Nanobody against a putative pre-16S rRNA nuclease: replacements at the interface

Target, putative pre-16S rRNA nuclease from Candidatus Azambacteria: MKYLGIDYGEKRIGIAVSDDNGMIAFPHATIENISSTLAEIKKICDAEKPVQIVIGMPMLIGEVSPFMRTIRMFGDALARFVQIPVVYENEIFTTKMATRDGAKKNTLDQSSAALILQSWIDRNRKKE
Starting binder, a nanobody numbered sequentially along the chain: DVQLVESGGGLVQPGGSLRLSCAASGRTFSRNAMGWFRQAPGKEREFVVAISGGGITIDAVSLEGRFTISRDNAKNTVYLQINSLRPEDTAVYYCASIEADILVMSSNEFLYDYWGQGTLVTVSS

Predicted complex (target, then binder):
């Protein structure tokens, strides 16, 4: 079973795809966030055939920001457009790891998508 | 506004089973994603299971499939079936709801718009 990971940005969107067994996330692509974005993601879905889409949700403690609402509108529209279930995953786990280890803040959008997807896989991994 | 009321908690023995109910009032229940979370004493609230408006489910893999969510849209109710209960399952169990597309759900507690008061499940040894 393959999974698709998304790091949503207002200008760019990072895409990650898991291996065929849904165990390891790999960076896949970075695309522009423009009017054709849903169609571009559909092309990736048609090729990779994921059964679940995971969208990162930036973490603000105790609050839902306007940006979080924007991500929900995007993810809800994507789910309807490709007819693949969407789950929103808290990004705090990936951000906390990067900050603690002194990691660079310059992670590529598709690499951020892979961290988001890998975090979800690790929390929701099916046994073989 | 949506109001959520959990019921069915109580004292159970290890290895037993329990079914929790969450009755929803208000509009748009059948489109909402519903989730169960739990909080053990001294611990952070954690995700248990969720179900989308369309009936698609996810669960925390660490719970080994012992927790099953189902929904009855005619009664505006979700259920949590808990099997093979263990002492570490002792917690307050919370029902929560998101207004979202029928294919959408979340394990992220901060996206849930409405929360119940919780029901206590105690597993004795």
């Amino acid at each position: 079973m393959k999974y698709l990971g998304i790091d949503y940005g207002e200008k760019r969107i990072g895409i990650a795809v898991s291996d065929d067994n849904g165990m390891i996330a790999f960076p896949h692509a970075t695309i522009e966030n423009i009017s054709s974005t849903l169609a571009e993601i559909k092309k990736i879905c048609d090729a990779e055939k994921p059964v679940q889409i995971v969208i990162g949700m930036p973490m603000l403690i105790g609050e839902v920001s306007p940006f979080m609402r924007t991500i929900r509108m995007f993810g809800d529209a994507l789910a309807r457009f490709v007819q693949i279930p969407v789950v929103y995953e808290n990004e705090i786990f990936t951000t906390k790891m990067a900050t603690r280890d002194g990691a660079k803040k310059n992670t590529l959008d598709q690499s951020s998508a892979a961290l988001i997807l890998q975090s979800w896989i690790d929390r929701n991994r099916k046994k073989e | 506004d949506v109001q959520l009321v959990e019921s069915g908690g109580g004292l159970v023995q290890p290895g037993g089973s329990l079914r929790l109910s969450c009755a929803a009032s208000g509009r748009t229940f059948s489109r909402n994603a519903m989730g169960w979370f739990r909080q053990a004493p001294g611990k952070e609230r954690e995700f248990v299971v969720a179900i989308s408006g369309g009936g698609i489910t996810i669960d925390a893999v660490s719970l080994e499939g012992r927790f099953t969510i189902s929904r009855d849209n005619a009664k505006n109710t979700v259920y949590l079936q808990i099997n093979s209960l263990r002492p570490e399952d002792t917690a307050v169990y919370y029902c929560a709801s998101i207004e979202a597309d029928i294919l959408v759900m979340s394990s992220n507690e901060f996206l849930y718009d409405y929360w119940g008061q919780g029901t206590l499940v105690t597993v004795s040894s």

Every structure and every effect described here is computed from models; none has been measured in an experiment.

1. V104->K is the replacement whose consequences for binding are reported here: binding is predicted to worsen. V104 sits in CDR3 of the binder, where it lies against D76 and Y88 of the target. With K104 the model no longer settles on a dependable placement, so no new contacts can be read. Lysine's charge may be poorly suited to the space beside the ring of target Y88, and the nearby acid D76 does not appear to compensate. The starting design stays as the reference.

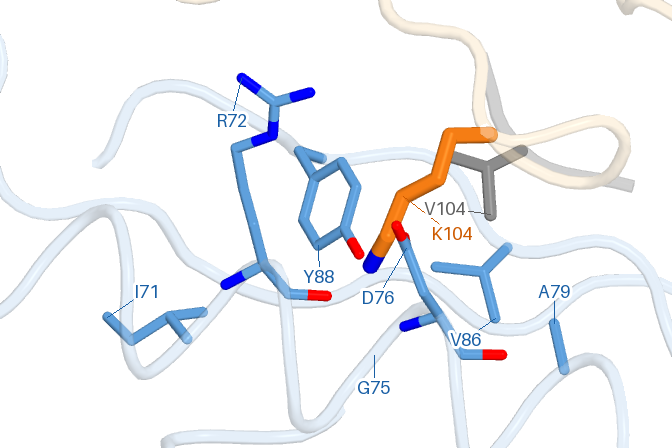
V104->K laid onto the earlier design's pose, with target D76, Y88 and neighbors; old side chain gray, new one orange, target residues blue. Only one of the repeated predictions is pictured each time, with dashes for its possible hydrogen bonds; the text goes by what most predictions agree on, which may be fewer bonds.

2. Entry: T57->K/F110->K, binder against the target, a large predicted improvement on the reference. In CDR2, T57 has no steady target contact, while K57 forms a backbone-to-backbone hydrogen bond with target K127 and rests against it. In CDR3, F110 touches target M59, and K110 still does. Beside position 57, binder I58 and D59 now meet target R125, D59 also through a backbone-to-backbone hydrogen bond. Two lysines meeting at K57 and K127 should repel, so charge attraction between them is an unlikely cause. The replacements come together, and neither can claim the gain. This mutant becomes the reference.

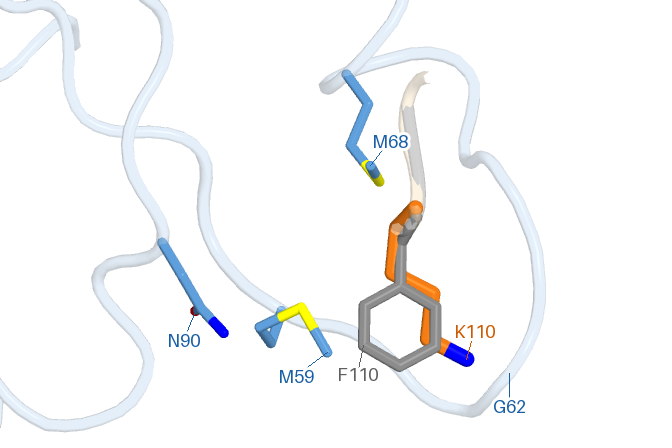
F110->K in close-up, with target M59, G62, M68 and N90.

3. If you make D101->E in this binder, predicted binding to the target goes down, and by a large margin. D101, in CDR3, pairs its negative charge with the positive R80 of the target. E101 keeps both the salt bridge and the contact with R80, so the loss is not explained there. Elsewhere, binder I98 lets go of target R72 and L103 lets go of A79. Glutamate's extra length may disturb how the rest of the loop sits, though the contacts do not prove it. The reference is unchanged.

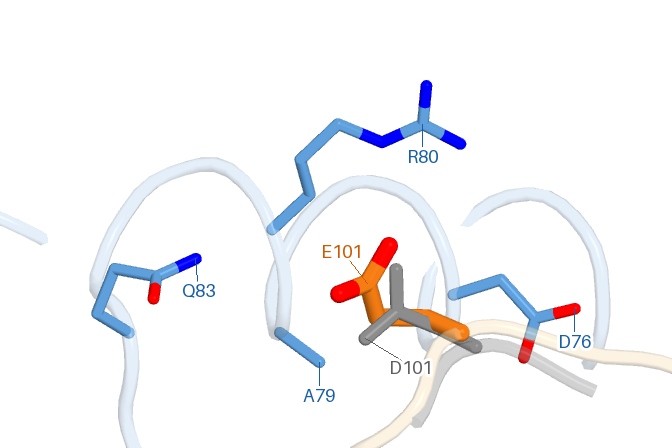
D101->E in close-up, with target D76, A79, R80 and Q83.

4. Looking at L103->V/S107->Y, the predicted binding verdict is strongly unfavorable. Both residues are in CDR3. L103 nestles among target A79, Q83 and P85 and shares a backbone-to-backbone hydrogen bond with V86; S107 makes one with Y88 and another hydrogen bond to E89. In the mutant neither position has a placement the model trusts. Valine is smaller than leucine and tyrosine far bulkier than serine, so either change could plausibly upset the fit; this pair alone cannot say which does. The reference stands.

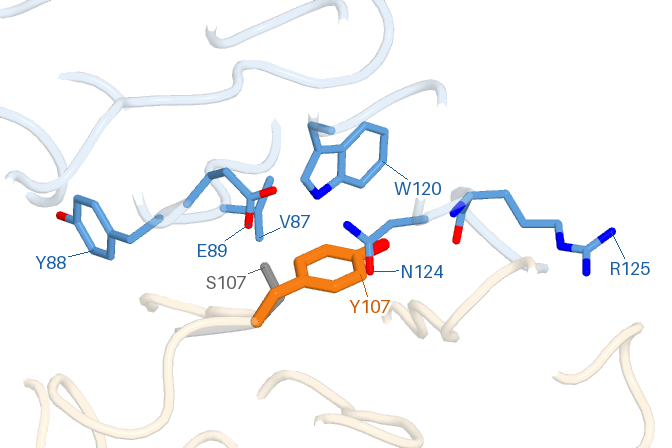
S107->Y laid onto the earlier design's pose, with target Y88, E89, W120 and neighbors.

5. Here M105->I sharply lowers predicted binding. M105, in the middle of CDR3, makes backbone-to-backbone hydrogen bonds with target V86 and Y88, and its side chain covers V87. I105 has no reliable modelled position. Both side chains are nonpolar, so lost greasiness is a weak explanation; isoleucine's branched, stiffer shape may suit the site less well than methionine's flexible chain. The replacement is not kept.

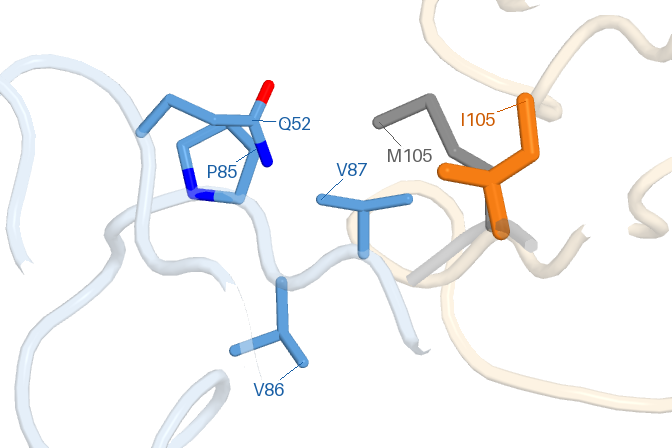
M105->I in close-up, with target Q52, P85, V86 and V87.

6. Predicted binding by the S107->I/N108->S mutant trails that of the reference by a wide margin. These neighbors sit in CDR3: S107 hydrogen-bonds with target Y88, backbone to backbone, and to E89, while N108 lies against N90. Neither new residue is placed with confidence. An isoleucine side chain cannot hydrogen-bond to E89, which may contribute, but the two changes are not separated. The reference remains in place.

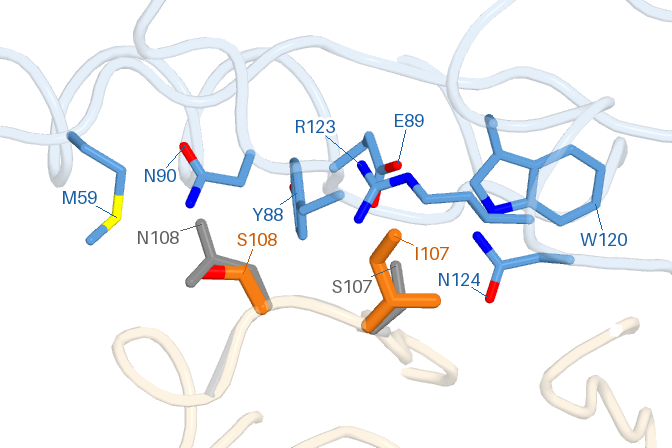
S107->I/N108->S laid onto the earlier design's pose, with target Y88, E89, N90 and neighbors.

7. L111->M is the replacement whose consequences for binding are reported here: binding is predicted to improve. L111, late in CDR3, touches target M57 and Y88; M111 keeps both and adds R72. Around it, binder S106 gains contact with Y88 and D113 gains a salt bridge with R72, while V104 loses D76. Methionine's longer, flexible side chain probably helps it span this wider patch. The mutant is carried forward as the new reference.

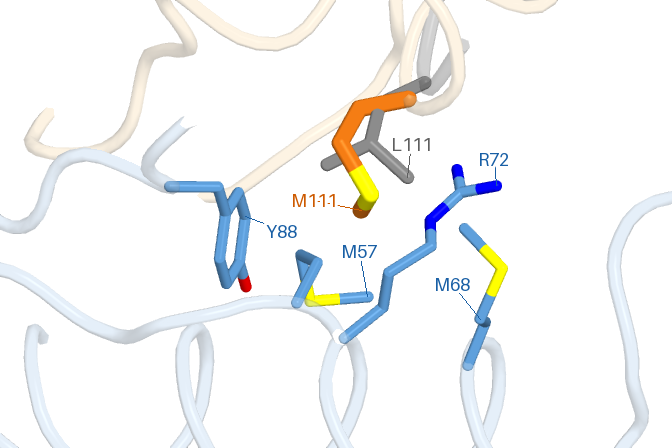
L111->M in close-up, with target M57, M68, R72 and Y88.

8. Entry: L103->V, binder against the target, a large predicted regression from the reference. L103 again starts with A79, Q83 and P85 of the target around it and a backbone-to-backbone hydrogen bond to V86, and V103 again has no trustworthy placement. Both residues are nonpolar, so the likely fault is valine's smaller size. Made alone, this replacement is enough to do serious harm, which makes it a probable contributor to the loss in entry 4; the effect of S107->Y stays unknown. The reference does not move.

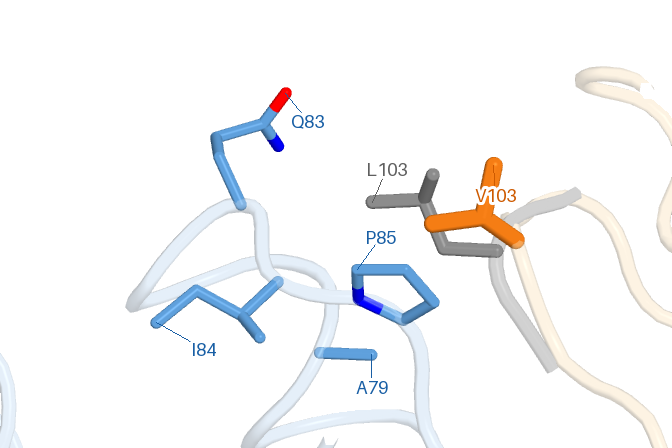
L103->V in close-up, with target A79, Q83, I84 and P85.

9. If you make A100->V in this binder, predicted binding to the target stays about where it is. A100, in CDR3, only grazes target D76. V100 makes a proper contact there, and binder V104 gains one with V86. The extra contacts bring no clear benefit, perhaps because a nonpolar valine has little to offer an acidic residue. The replacement is not adopted.

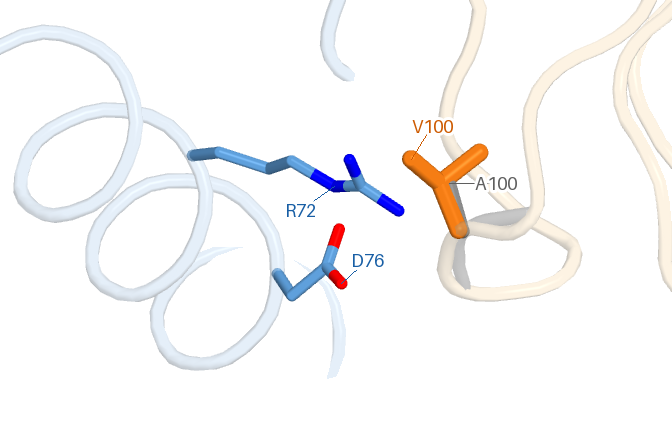
A100->V in close-up, with target R72 and D76.

10. Looking at N108->F, the predicted binding verdict is favorable. N108 lies against target E89 and N90; F108 keeps both and adds M57 and M59. Binder V104 regains D76, while the S107 side chain gives up a hydrogen bond to the backbone of Y88. A large aromatic ring is well matched to two nonpolar methionines, which may outweigh that lost bond. This mutant becomes the reference.

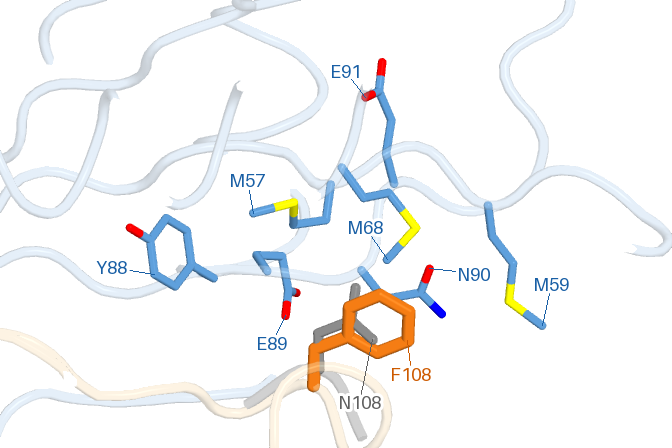
N108->F in close-up, with target M57, M59, E89, N90 and neighbors.

11. Here M105->V/D113->Y sharply lowers predicted binding. M105 holds target V86 and Y88 through backbone-to-backbone hydrogen bonds and covers V87; D113, at the end of CDR3, forms a salt bridge with R72. Neither V105 nor Y113 is confidently placed. Valine is branched, like the isoleucine that fails at 105 in entry 5, and tyrosine lacks the negative charge that pairs with R72. Either could be responsible. The reference holds.

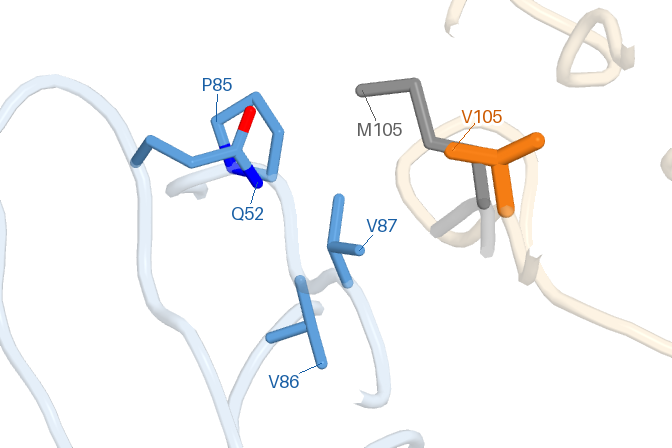
M105->V in close-up, with target Q52, P85, V86 and V87.

12. Predicted binding by the E99->Q mutant closely resembles that of the reference. E99, in CDR3, hydrogen-bonds to target R72 through its own backbone, and Q99 does the same. That probably explains why losing the side chain's charge matters little. Binder F47 picks up N124 and K57 loses its packing against K127, with no clear net effect. The replacement is left out.

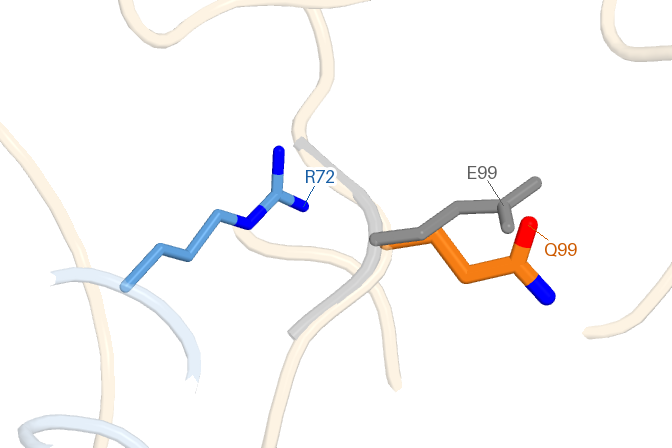
E99->Q in close-up, with target R72.

13. F108->G is the replacement whose consequences for binding are reported here: binding is predicted to worsen. F108 covers target M57, M59, E89 and N90; G108 makes only slight contact with Y88 and N90. In CDR2, binder I58 also loses W120. Glycine has no side chain with which to cover the methionines, the simplest likely reason. The phenylalanine stays in the reference.

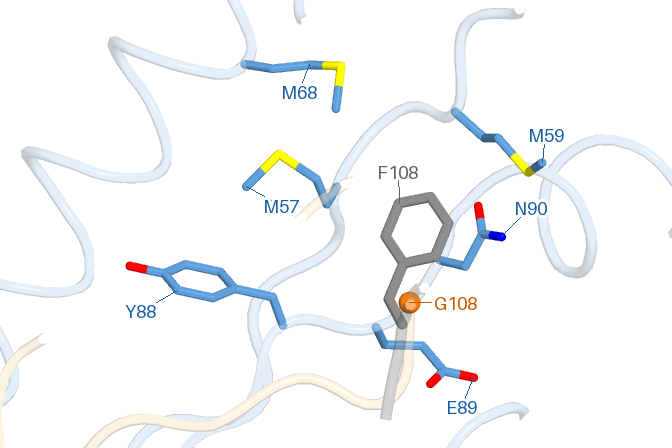
F108->G in close-up, with target M57, M59, E89, N90 and neighbors.

14. Entry: I58->L, binder against the target, a large predicted regression from the reference. I58, in CDR2, fits against target V87, W120 and R125. L58 makes only marginal contact with V87, W120 and N124. Nearby, K57 loses both its hydrogen bond and its packing with K127, and D59 loses its backbone-to-backbone hydrogen bond with R125. Leucine is as nonpolar and as large as isoleucine, so the difference in shape is the likelier cause. The reference is kept.

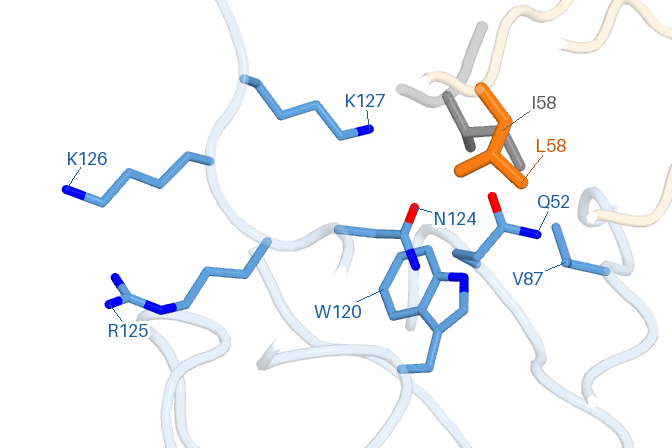
I58->L in close-up, with target V87, W120, N124, R125 and neighbors.

15. If you make I56->V in this binder, predicted binding to the target stays about the same. I56, in CDR2, rests on target P85; V56 does too and adds K126, while binder F47 gains N124. A slightly smaller nonpolar side chain seems to serve equally well here. The reference is not replaced.

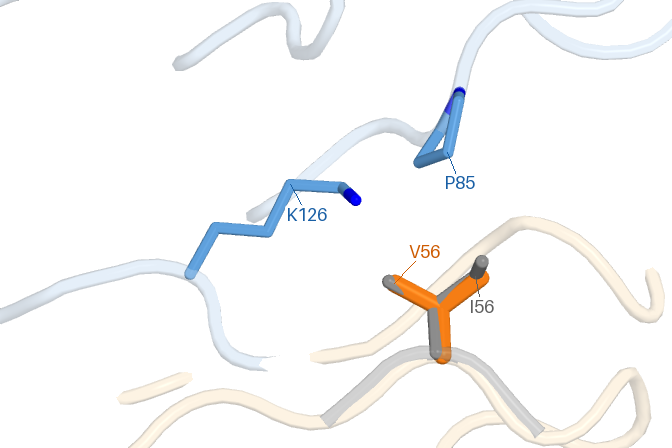
I56->V in close-up, with target P85 and K126.

16. Looking at I56->V/V104->M, the predicted binding verdict is strongly unfavorable. V56 still rests on target P85. V104 touches D76 and Y88, but M104 keeps only Y88, and binder S106 loses its packing against Y88. Since I56->V alone is nearly neutral, suspicion falls on V104->M, whose longer side chain may crowd the site, though an effect of the combination cannot be excluded. The reference is unchanged.

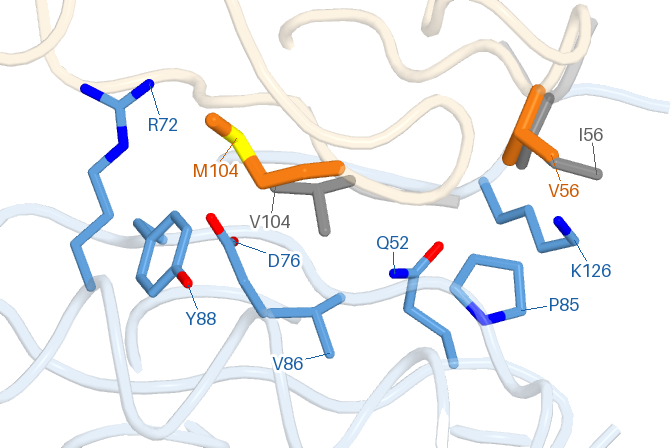
I56->V/V104->M in close-up, with target D76, P85, Y88, K126 and neighbors.

The best design overall is the mutant from entry 10, which carries T57->K/F110->K/L111->M/N108->F and is predicted to bind far better than the starting binder.

Final binder: DVQLVESGGGLVQPGGSLRLSCAASGRTFSRNAMGWFRQAPGKEREFVVAISGGGIKIDAVSLEGRFTISRDNAKNTVYLQINSLRPEDTAVYYCASIEADILVMSSFEKMYDYWGQGTLVTVSS

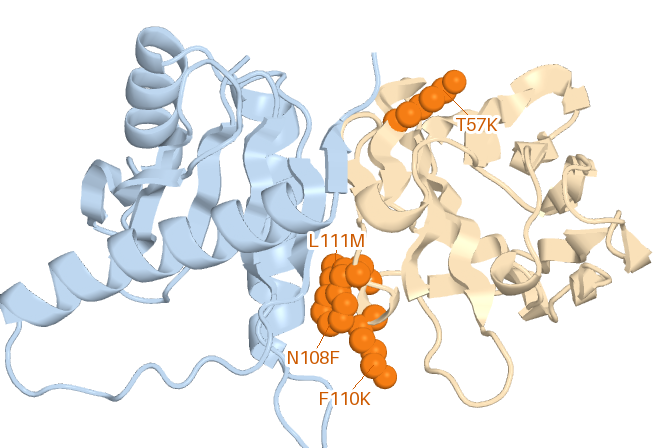
The whole final complex, target pale blue and binder pale orange, with the side chains that differ from the start as orange spheres.

What this target wants, as far as the predictions go, is a CDR3 that runs along its V86-to-N90 stretch with CDR2 bracing the R125-to-K127 end. At the center, the predictions favor leucine at 103 and methionine at 105: valine fails alone at 103, isoleucine fails alone at 105, and valine at 105 fails alongside a second change. Position 104 favors a compact nonpolar valine; lysine is worse, and methionine is suspect. Position 108 favors a broad aromatic ring over the target's methionines, and 111 a flexible methionine. Aspartate is preferred to glutamate at 101, near R80, even though both can pair with it. An acid at 113 suits R72, and serine at 107 looks worth keeping, but both were altered only in pairs. In CDR2, isoleucine at 58 is favored over leucine, and the lysines at 57 and 110 are supported only as a pair. Positions 56, 99 and 100 tolerate the small changes tried. The main things to avoid are reshaping the side chains at 58, 103 and 105, even with similar nonpolar ones, and leaving 108 bare.